# Fitting a minibinder to a PemK/MazF toxin

The binder covered a largely hydrophobic surface where strands of the target met a long helix, with charged side chains around the rim. The target was a type II toxin-antitoxin system PemK/MazF family toxin from Priestia megaterium, and the binder was a 63-residue miniprotein with two helices. All structures and binding effects were computed rather than measured, and may be mistaken.

Target sequence: MSNELNNNSSNTATPAKFRDKELELGQCFLAYVNFREPLEHQGKNRPIVIFRDTEENKLYAFPVTSQIDTPFNKRYGYRVKDLDAAGFSKDSVIQCHSSNLKEIKPENIRRQLGNLSERDVTGLLIKSLQVRQMEKAQERRLSQRNELER

Starting binder: MSDDDSIDGDKFLDIFEDAVEQVLEKVLKNSPDDEAGKERNKSSIKQIQDLFKELKESKKKSQ

Predicted structure:
């Protein structure tokens, strides 16, 4: 009987296997996310919303945070409206800036929290495209400034 | 260093194209019964289509 307990004690890491081709935008997970900073290289589990690159068969994550009032998150984040459907226990923002997005490995997905409601999937998509517009506009302004200085 | 961890913006748009199509299909398939819900869906679809069109046109100019 102790052999079975030993096998069960490793549940936190396995079987966190999700087939990439069945994963779609709007699914919410708890996942291990490693920040780039050395002090956070161990990472931590946090809520994410996934999306998939079907051509390269890669998963990406929108991180989710309860820090809803920071200027950055107000500007570049999507405020989740239907928390229960998503499985989020606190007011939450889905971070949509390209610097927030991370490639995620399937083995780092811990468990599913829920699914965004249809209006939250739609809203997330709209916000992400608007944020991409803001990023391209900023890139254009920086490029024009460099030309004028030269 | 940070470039390795960041998603290229043009690559993001390419990846997101599939997500856009999937969302539009679901919104059309799951049309709500009430008039306010139908109007919100029409507005959302139009926003997505307009934003995506603008971003793709901007991408073409940078080629």
């Amino acid at each position: 009987m102790s052999n079975e307990l030993n096998n069960n004690s490793s549940n936190t890491a396995t079987p966190a296997k999700f087939r990439d081709k069945e994963l779609e935008l709007g699914q919410c997970f708890l996942a291990y996310v490693n920040f780039r900073e050395p002090l956070e290289h161990q990472g931590k589990n946090r809520p994410i919303v996934i999306f998939r690159d079907t051509e390269e068969n890669k998963l990406y994550a929108f991180p989710v945070t309860s820090q809803i009032d920071t200027p950055f998150n107000k500007r570049y984040g999507y405020r989740v409206k239907d928390l229960d459907a998503a499985g989020f226990s606190k007011d939450s923002v889905i971070q949509c800036h390209s610097s927030n997005l991370k490639e995620i490995k399937p083995e780092n997905i811990r468990r599913q929290l829920g699914n965004l409601s249809e209006r939250d999937v739609t809203g997330l998509l709209i916000k992400s495209l608007q944020v991409r517009q803001m990023e391209k506009a900023q890139e254009r302004r920086l490029s024009q400034r460099n030309e004028l200085e030269r | 260093m940070s470039d390795d961890d960041s998603i290229d913006g043009d690559k993001f748009l390419d990846i997101f194209e599939d997500a856009v199509e999937q969302v539009l299909e679901k919104v059309l398939k799951n049309s709500p019964d009430d008039e306010a819900g139908k109007e919100r869906n029409k507005s959302s679809i139009k926003q997505i289509q307009d934003l995506f069109k603008e971003l793709k046109e901007s991408k073409k100019k940078s080629q």

Each variant carried replacements in the template, the best binder up to that point, and was compared with it.

## 1. S2→E and D5→W

Both positions lay in the binder's opening loop. S2 had no lasting contact, while D5 rested on target R36 and formed a salt bridge with K102. Predicted binding was essentially unchanged, and the template stayed. Neither new residue held on to the target, suggesting that the salt bridge had mattered little.

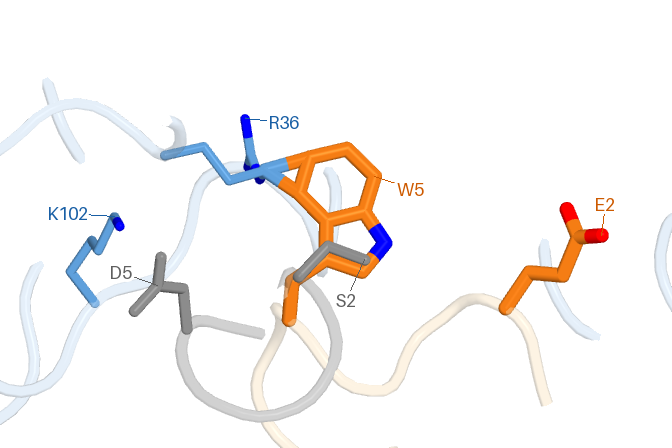
D5→W and S2→E are shown with target R36 and K102, old side chains in gray, new ones in orange and target residues in blue. Each close-up shows one of several predicted models, with close polar atoms joined by dashes; the discussion ignores those that don't recur across predictions.

## 2. K11→R and Q47→Y

K11, in the first helix, paired with target E56, and Q47, in the second, lay against target I126. The variant came out level in the prediction and was set aside. Arginine bridged to both D53 and E56 of the target, while tyrosine kept I126 and hydrogen-bonded to Q130. Exposure to water may have limited the value of these additions.

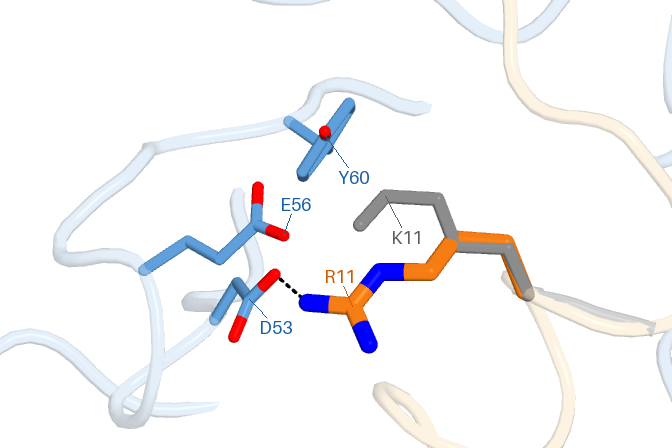
K11→R is shown with target D53, E56 and Y60.

## 3. I15→D

I15, in the first helix, packed against target F51, D53 and Y60. Predicted affinity fell sharply, and the replacement was dropped. No reliable bound arrangement emerged. A carboxylate here would probably have been stripped of water by the aromatic rings and repelled by target D53.

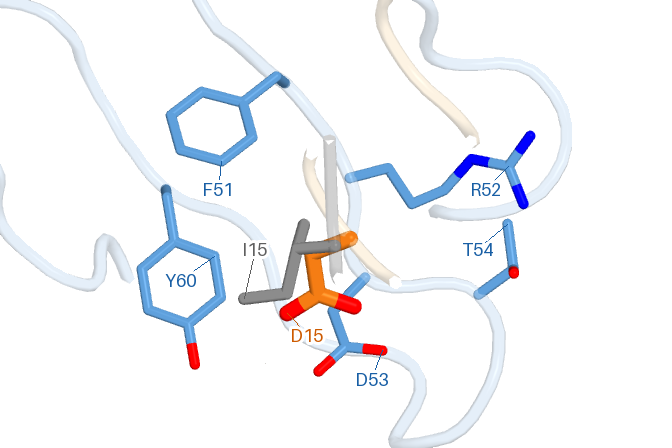
I15→D is overlaid on the template's pose beside target F51, R52, D53, T54 and Y60.

## 4. F16→L

The neighboring F16 sat among target F51, F62, L125 and S128. This replacement was predicted to improve binding, and the variant became the template.

Leucine packed on target S128 and L129, while binder F12 gained contacts with target S98, R132 and E135. The smaller side chain may have let F12 settle more fully, outweighing the loss of binder D10's salt bridge to target K136 and binder I15's contact with target D53.

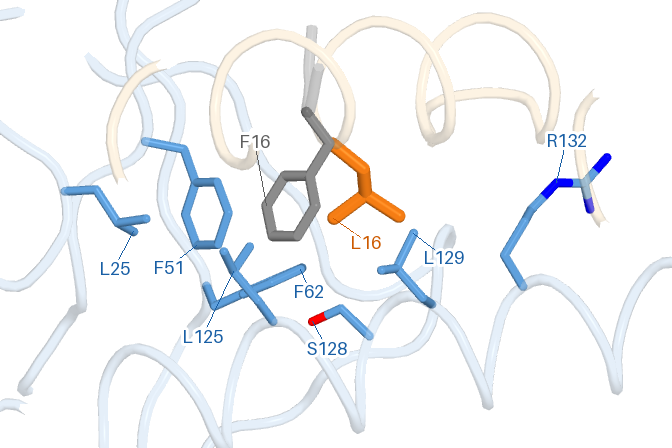
F16→L is shown with target L25, F51, F62, L125, S128, L129 and R132.

## 5. D5→E and D18→T

D5 now only grazed target L101 and K102. D18, in the first helix, hydrogen-bonded to the backbone of target T54 but lay near the like-charged D53. Predicted affinity held steady, so neither replacement was kept. Glutamate found no stable partner, and threonine merely brushed target R52 and T54. Relief from repulsion may have been offset by the lost hydrogen bond.

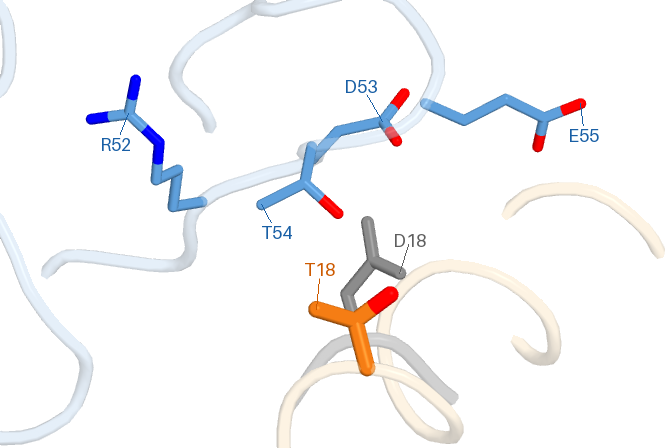
D18→T is shown with target R52, D53, T54 and E55.

## 6. D18→S and V27→I

D18 still held its backbone hydrogen bond beside target D53, and V27, farther along the helix, skimmed target E118. The pair came out ahead in the prediction and entered the template.

Serine packed on target D53 and hydrogen-bonded to the backbone of R52 and to both backbone and side chain of T54. Isoleucine only brushed target T122, while binder V23 gained target L25. A small, uncharged hydroxyl group plausibly fitted where branched threonine had not, though the two replacements were never separated.

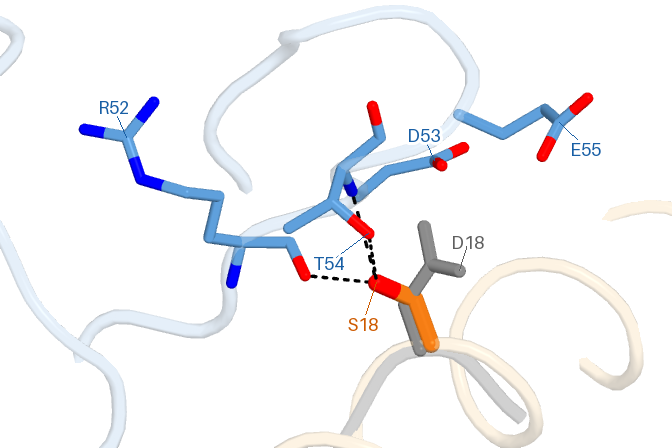
D18→S is shown with target R52, D53, T54 and E55.

## 7. L16→F

L16 rested on target S128 and L129, and this replacement restored the original ring. Predicted binding was much weaker, so leucine stayed. Phenylalanine recovered its former contacts and binder D10 rejoined target K136, but binder F12 lost target F62, H97 and E135. The larger residue apparently gained its packing at its neighbor's expense.

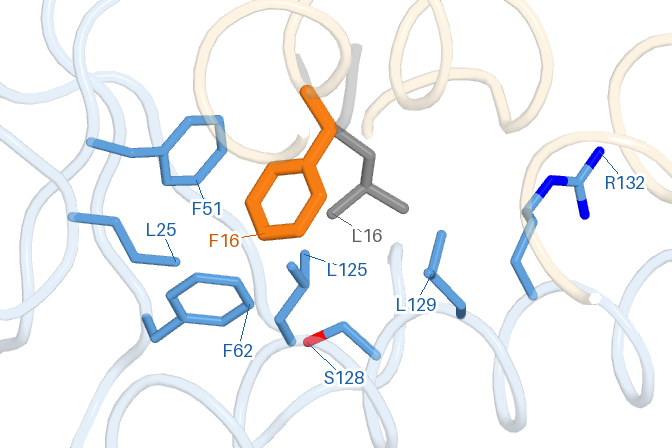
L16→F is shown with target L25, F51, F62, L125, S128, L129 and R132.

## 8. A36→K

A36, in the second helix, had no persistent contact with the target. The replacement was expected neither to help nor to hurt and was not adopted. Lysine also stayed clear, presumably leaving its charge in solvent.

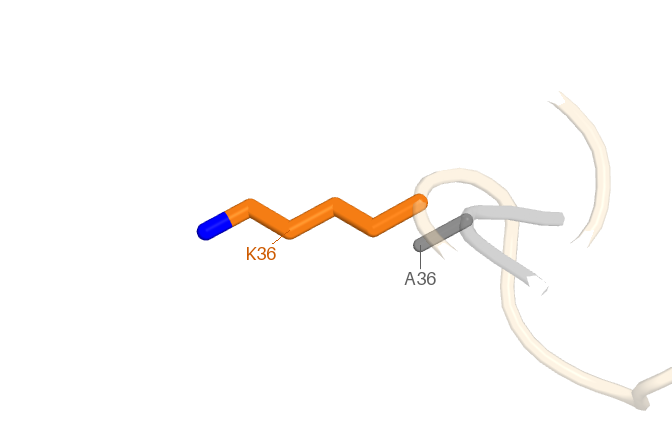
A36→K is shown with no target residue close enough to draw.

## 9. G9→K

G9, early in the first helix, made a backbone hydrogen bond to target R132. The variant came out behind in the prediction and was discarded. Lysine packed on target R132 and E139, forming a salt bridge with the latter, but the backbone bond vanished and binder F12 lost target E135. Glycine probably allowed a close approach that the long side chain prevented.

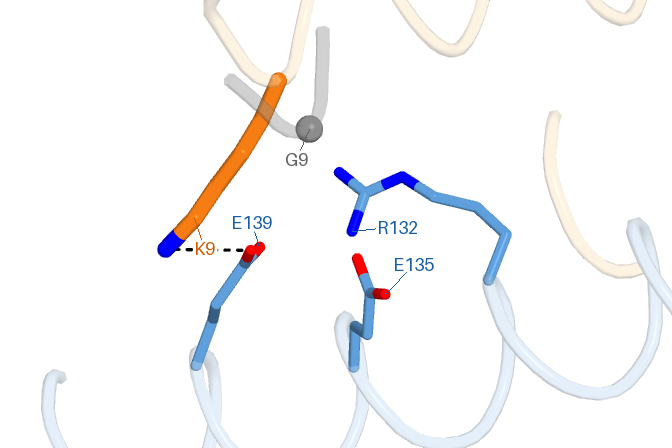
G9→K is shown with target R132, E135 and E139.

## 10. I48→Y and L55→E

Both second-helix residues lay against the target's long helix, I48 on L125 and I126, and L55 on L129, R132 and Q133. Together the replacements were predicted to impair binding severely, and the template was retained.

Tyrosine shifted to target T122 and I126. Glutamate traded leucine's packing for a hydrogen bond to target Q133 and a salt bridge to K136. Binder F12, I15 and L51 also lost contacts. Disturbed hydrophobic packing was the likely cause, although either replacement could have been responsible.

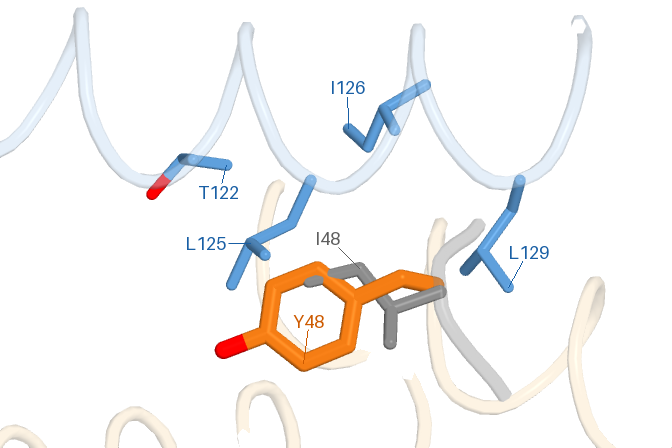
I48→Y is shown with target T122, L125, I126 and L129.

## 11. S58→E

Binder S58, late in the second helix, made only glancing contact with target K136. The prediction showed no clear difference, and serine remained. Glutamate packed on K136 and paired with target R140, but an exposed ion pair may barely have repaid the cost of displacing water.

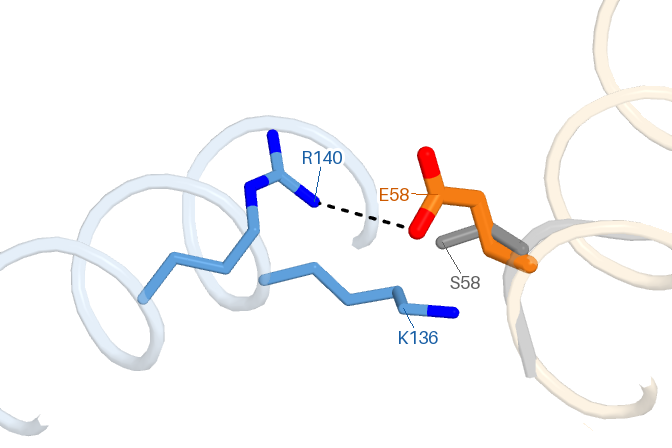
S58→E is shown with target K136 and R140.

## 12. K26→R, I45→V and S62→E

Neither K26 in the first helix nor I45 and S62 in the second had a steady partner in the template. Predicted affinity rose, and all three replacements were carried forward.

Arginine hydrogen-bonded to the backbone of target L25 and packed on E118, glutamate paired with target K136, and valine made no contact. Binder L16 gained target F51, although binder K11 and S18 lost bonds to target D53 and R52, respectively. New anchors at the rim may have helped, but no single replacement could be credited.

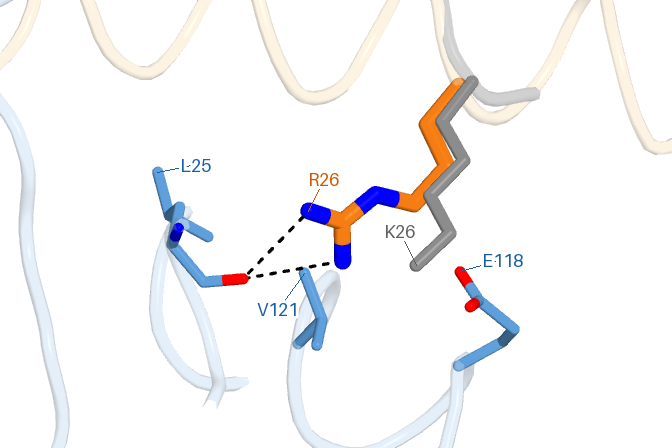
K26→R is shown with target L25, E118 and V121.

## 13. L16→F

L16 now touched target F51, S128, L129 and R132. Phenylalanine in this setting was expected to hurt binding and was rejected. It touched the same residues, but binder F12 lost target F62 and E135, and binder G9 lost its bond to target R132. Once more, the cost seemed to fall on the neighbors.

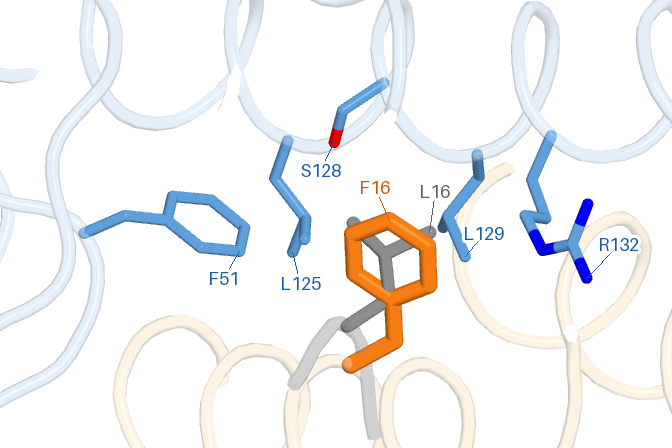
L16→F is shown with target F51, L125, S128, L129 and R132.

## 14. D14→N

D14, in the first helix, had no regular target contact. Predicted binding stayed much the same, as did the template. Asparagine was equally unengaged, so the charge appeared unimportant. Binder S18 regained its bond to the backbone of target R52 without evident benefit.

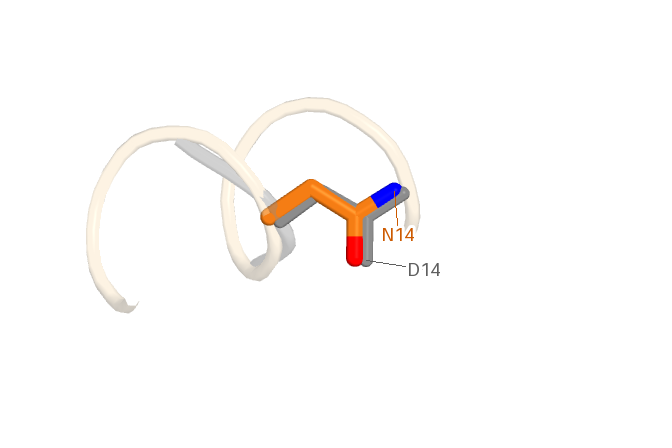
D14→N is shown with no target residue near enough to draw.

## 15. I7→P and I15→V

I7, in the opening loop, packed on target Y60 and L101, which I15 also touched along with F51 and D53. The variant tied with the template in the prediction and was not kept. Proline lost the loop's contacts, while valine held all but D53. Keeping a hydrophobic side chain at position 15 seemed to matter more than its exact size.

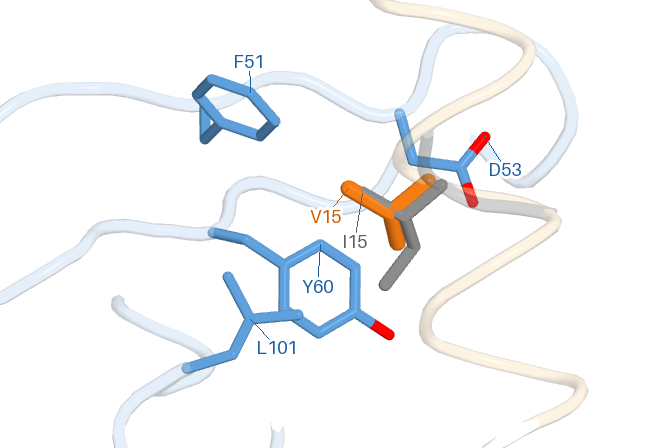
I15→V is shown with target F51, D53, Y60 and L101.

## 16. V23→A, N41→F and K42→L

V23, in the first helix, nestled against target L25, V121 and L125, whereas N41 and K42 in the second had no lasting contacts. Predicted binding was weaker, and the template stood.

Alanine scarcely reached valine's partners, and the other new residues stayed off the target. Binder F12, L16 and V20 lost some packing despite new polar contacts elsewhere. An underfilled patch was a plausible cause, though effects of the other replacements could not be excluded.

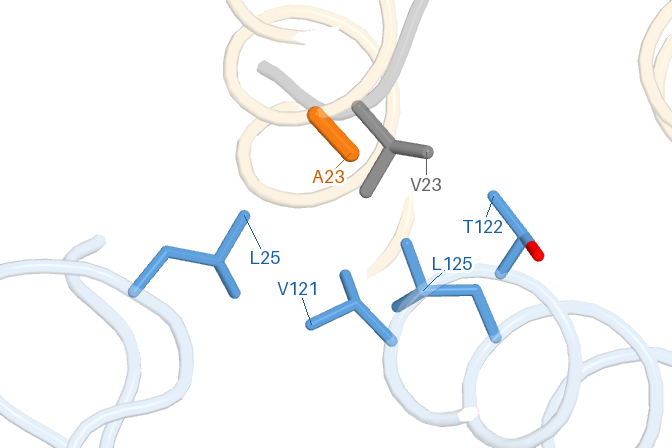
V23→A is shown with target L25, V121, T122 and L125.

## 17. I7→M, K11→Q and R26→V

I7 lay on target Y60 and L101. K11 paired with target E56, close to the like-charged K58, and R26 held target L25 and E118. The variant came out far behind in the prediction and was abandoned.

Methionine preserved the loop's contacts, but glutamine only grazed target Y60 and valine lost touch altogether. Binder F12 lost target F62, and binder L16 and A19 lost target F51. Removing both basic anchors may have loosened the first helix, though their separate roles were unresolved.

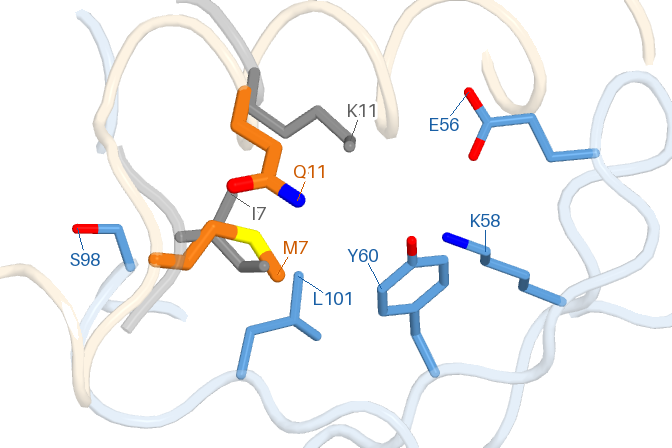
I7→M and K11→Q are shown with target E56, K58, Y60, S98 and L101.

## What the predictions favored

The best design was variant 12, carrying F16→L, D18→S, K26→R, V27→I, I45→V and S62→E. Its modelled interface was confident, and its predicted binding was far stronger than the starting binder's.

Final binder: MSDDDSIDGDKFLDILESAVEQVLERILKNSPDDEAGKERNKSSVKQIQDLFKELKESKKKEQ

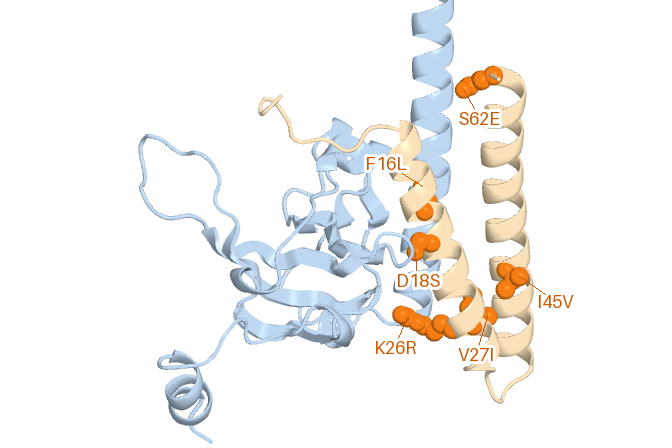
The final complex is shown with the target in pale blue, the binder in pale orange and side chains differing from the start as orange spheres.

The predictions favored a well-fitted hydrophobic core. Binder F12 lay against target F62, H97 and L101, with isoleucine or valine at position 15 on target F51 and Y60, and leucine preferred to phenylalanine at 16. Binder V20, V23, I48, L51, F52 and L55 covered the target helix from V121 to Q133. Glycine at 9 left room for a backbone bond to target R132.

Around that core, the favored design placed a small hydroxyl at 18 beside target T54, basic residues at 11 and 26 near target E56 and E118, and glutamate at 62 beside target K136, although these were tested only in combinations. The predictions argued against an acid at 15, a ring at 16 and lysine at 9, and less directly against shrinking V23, putting polar groups at 48 and 55, or removing both basic anchors. An extra salt bridge did not by itself raise predicted affinity, and did not make up for disturbed packing.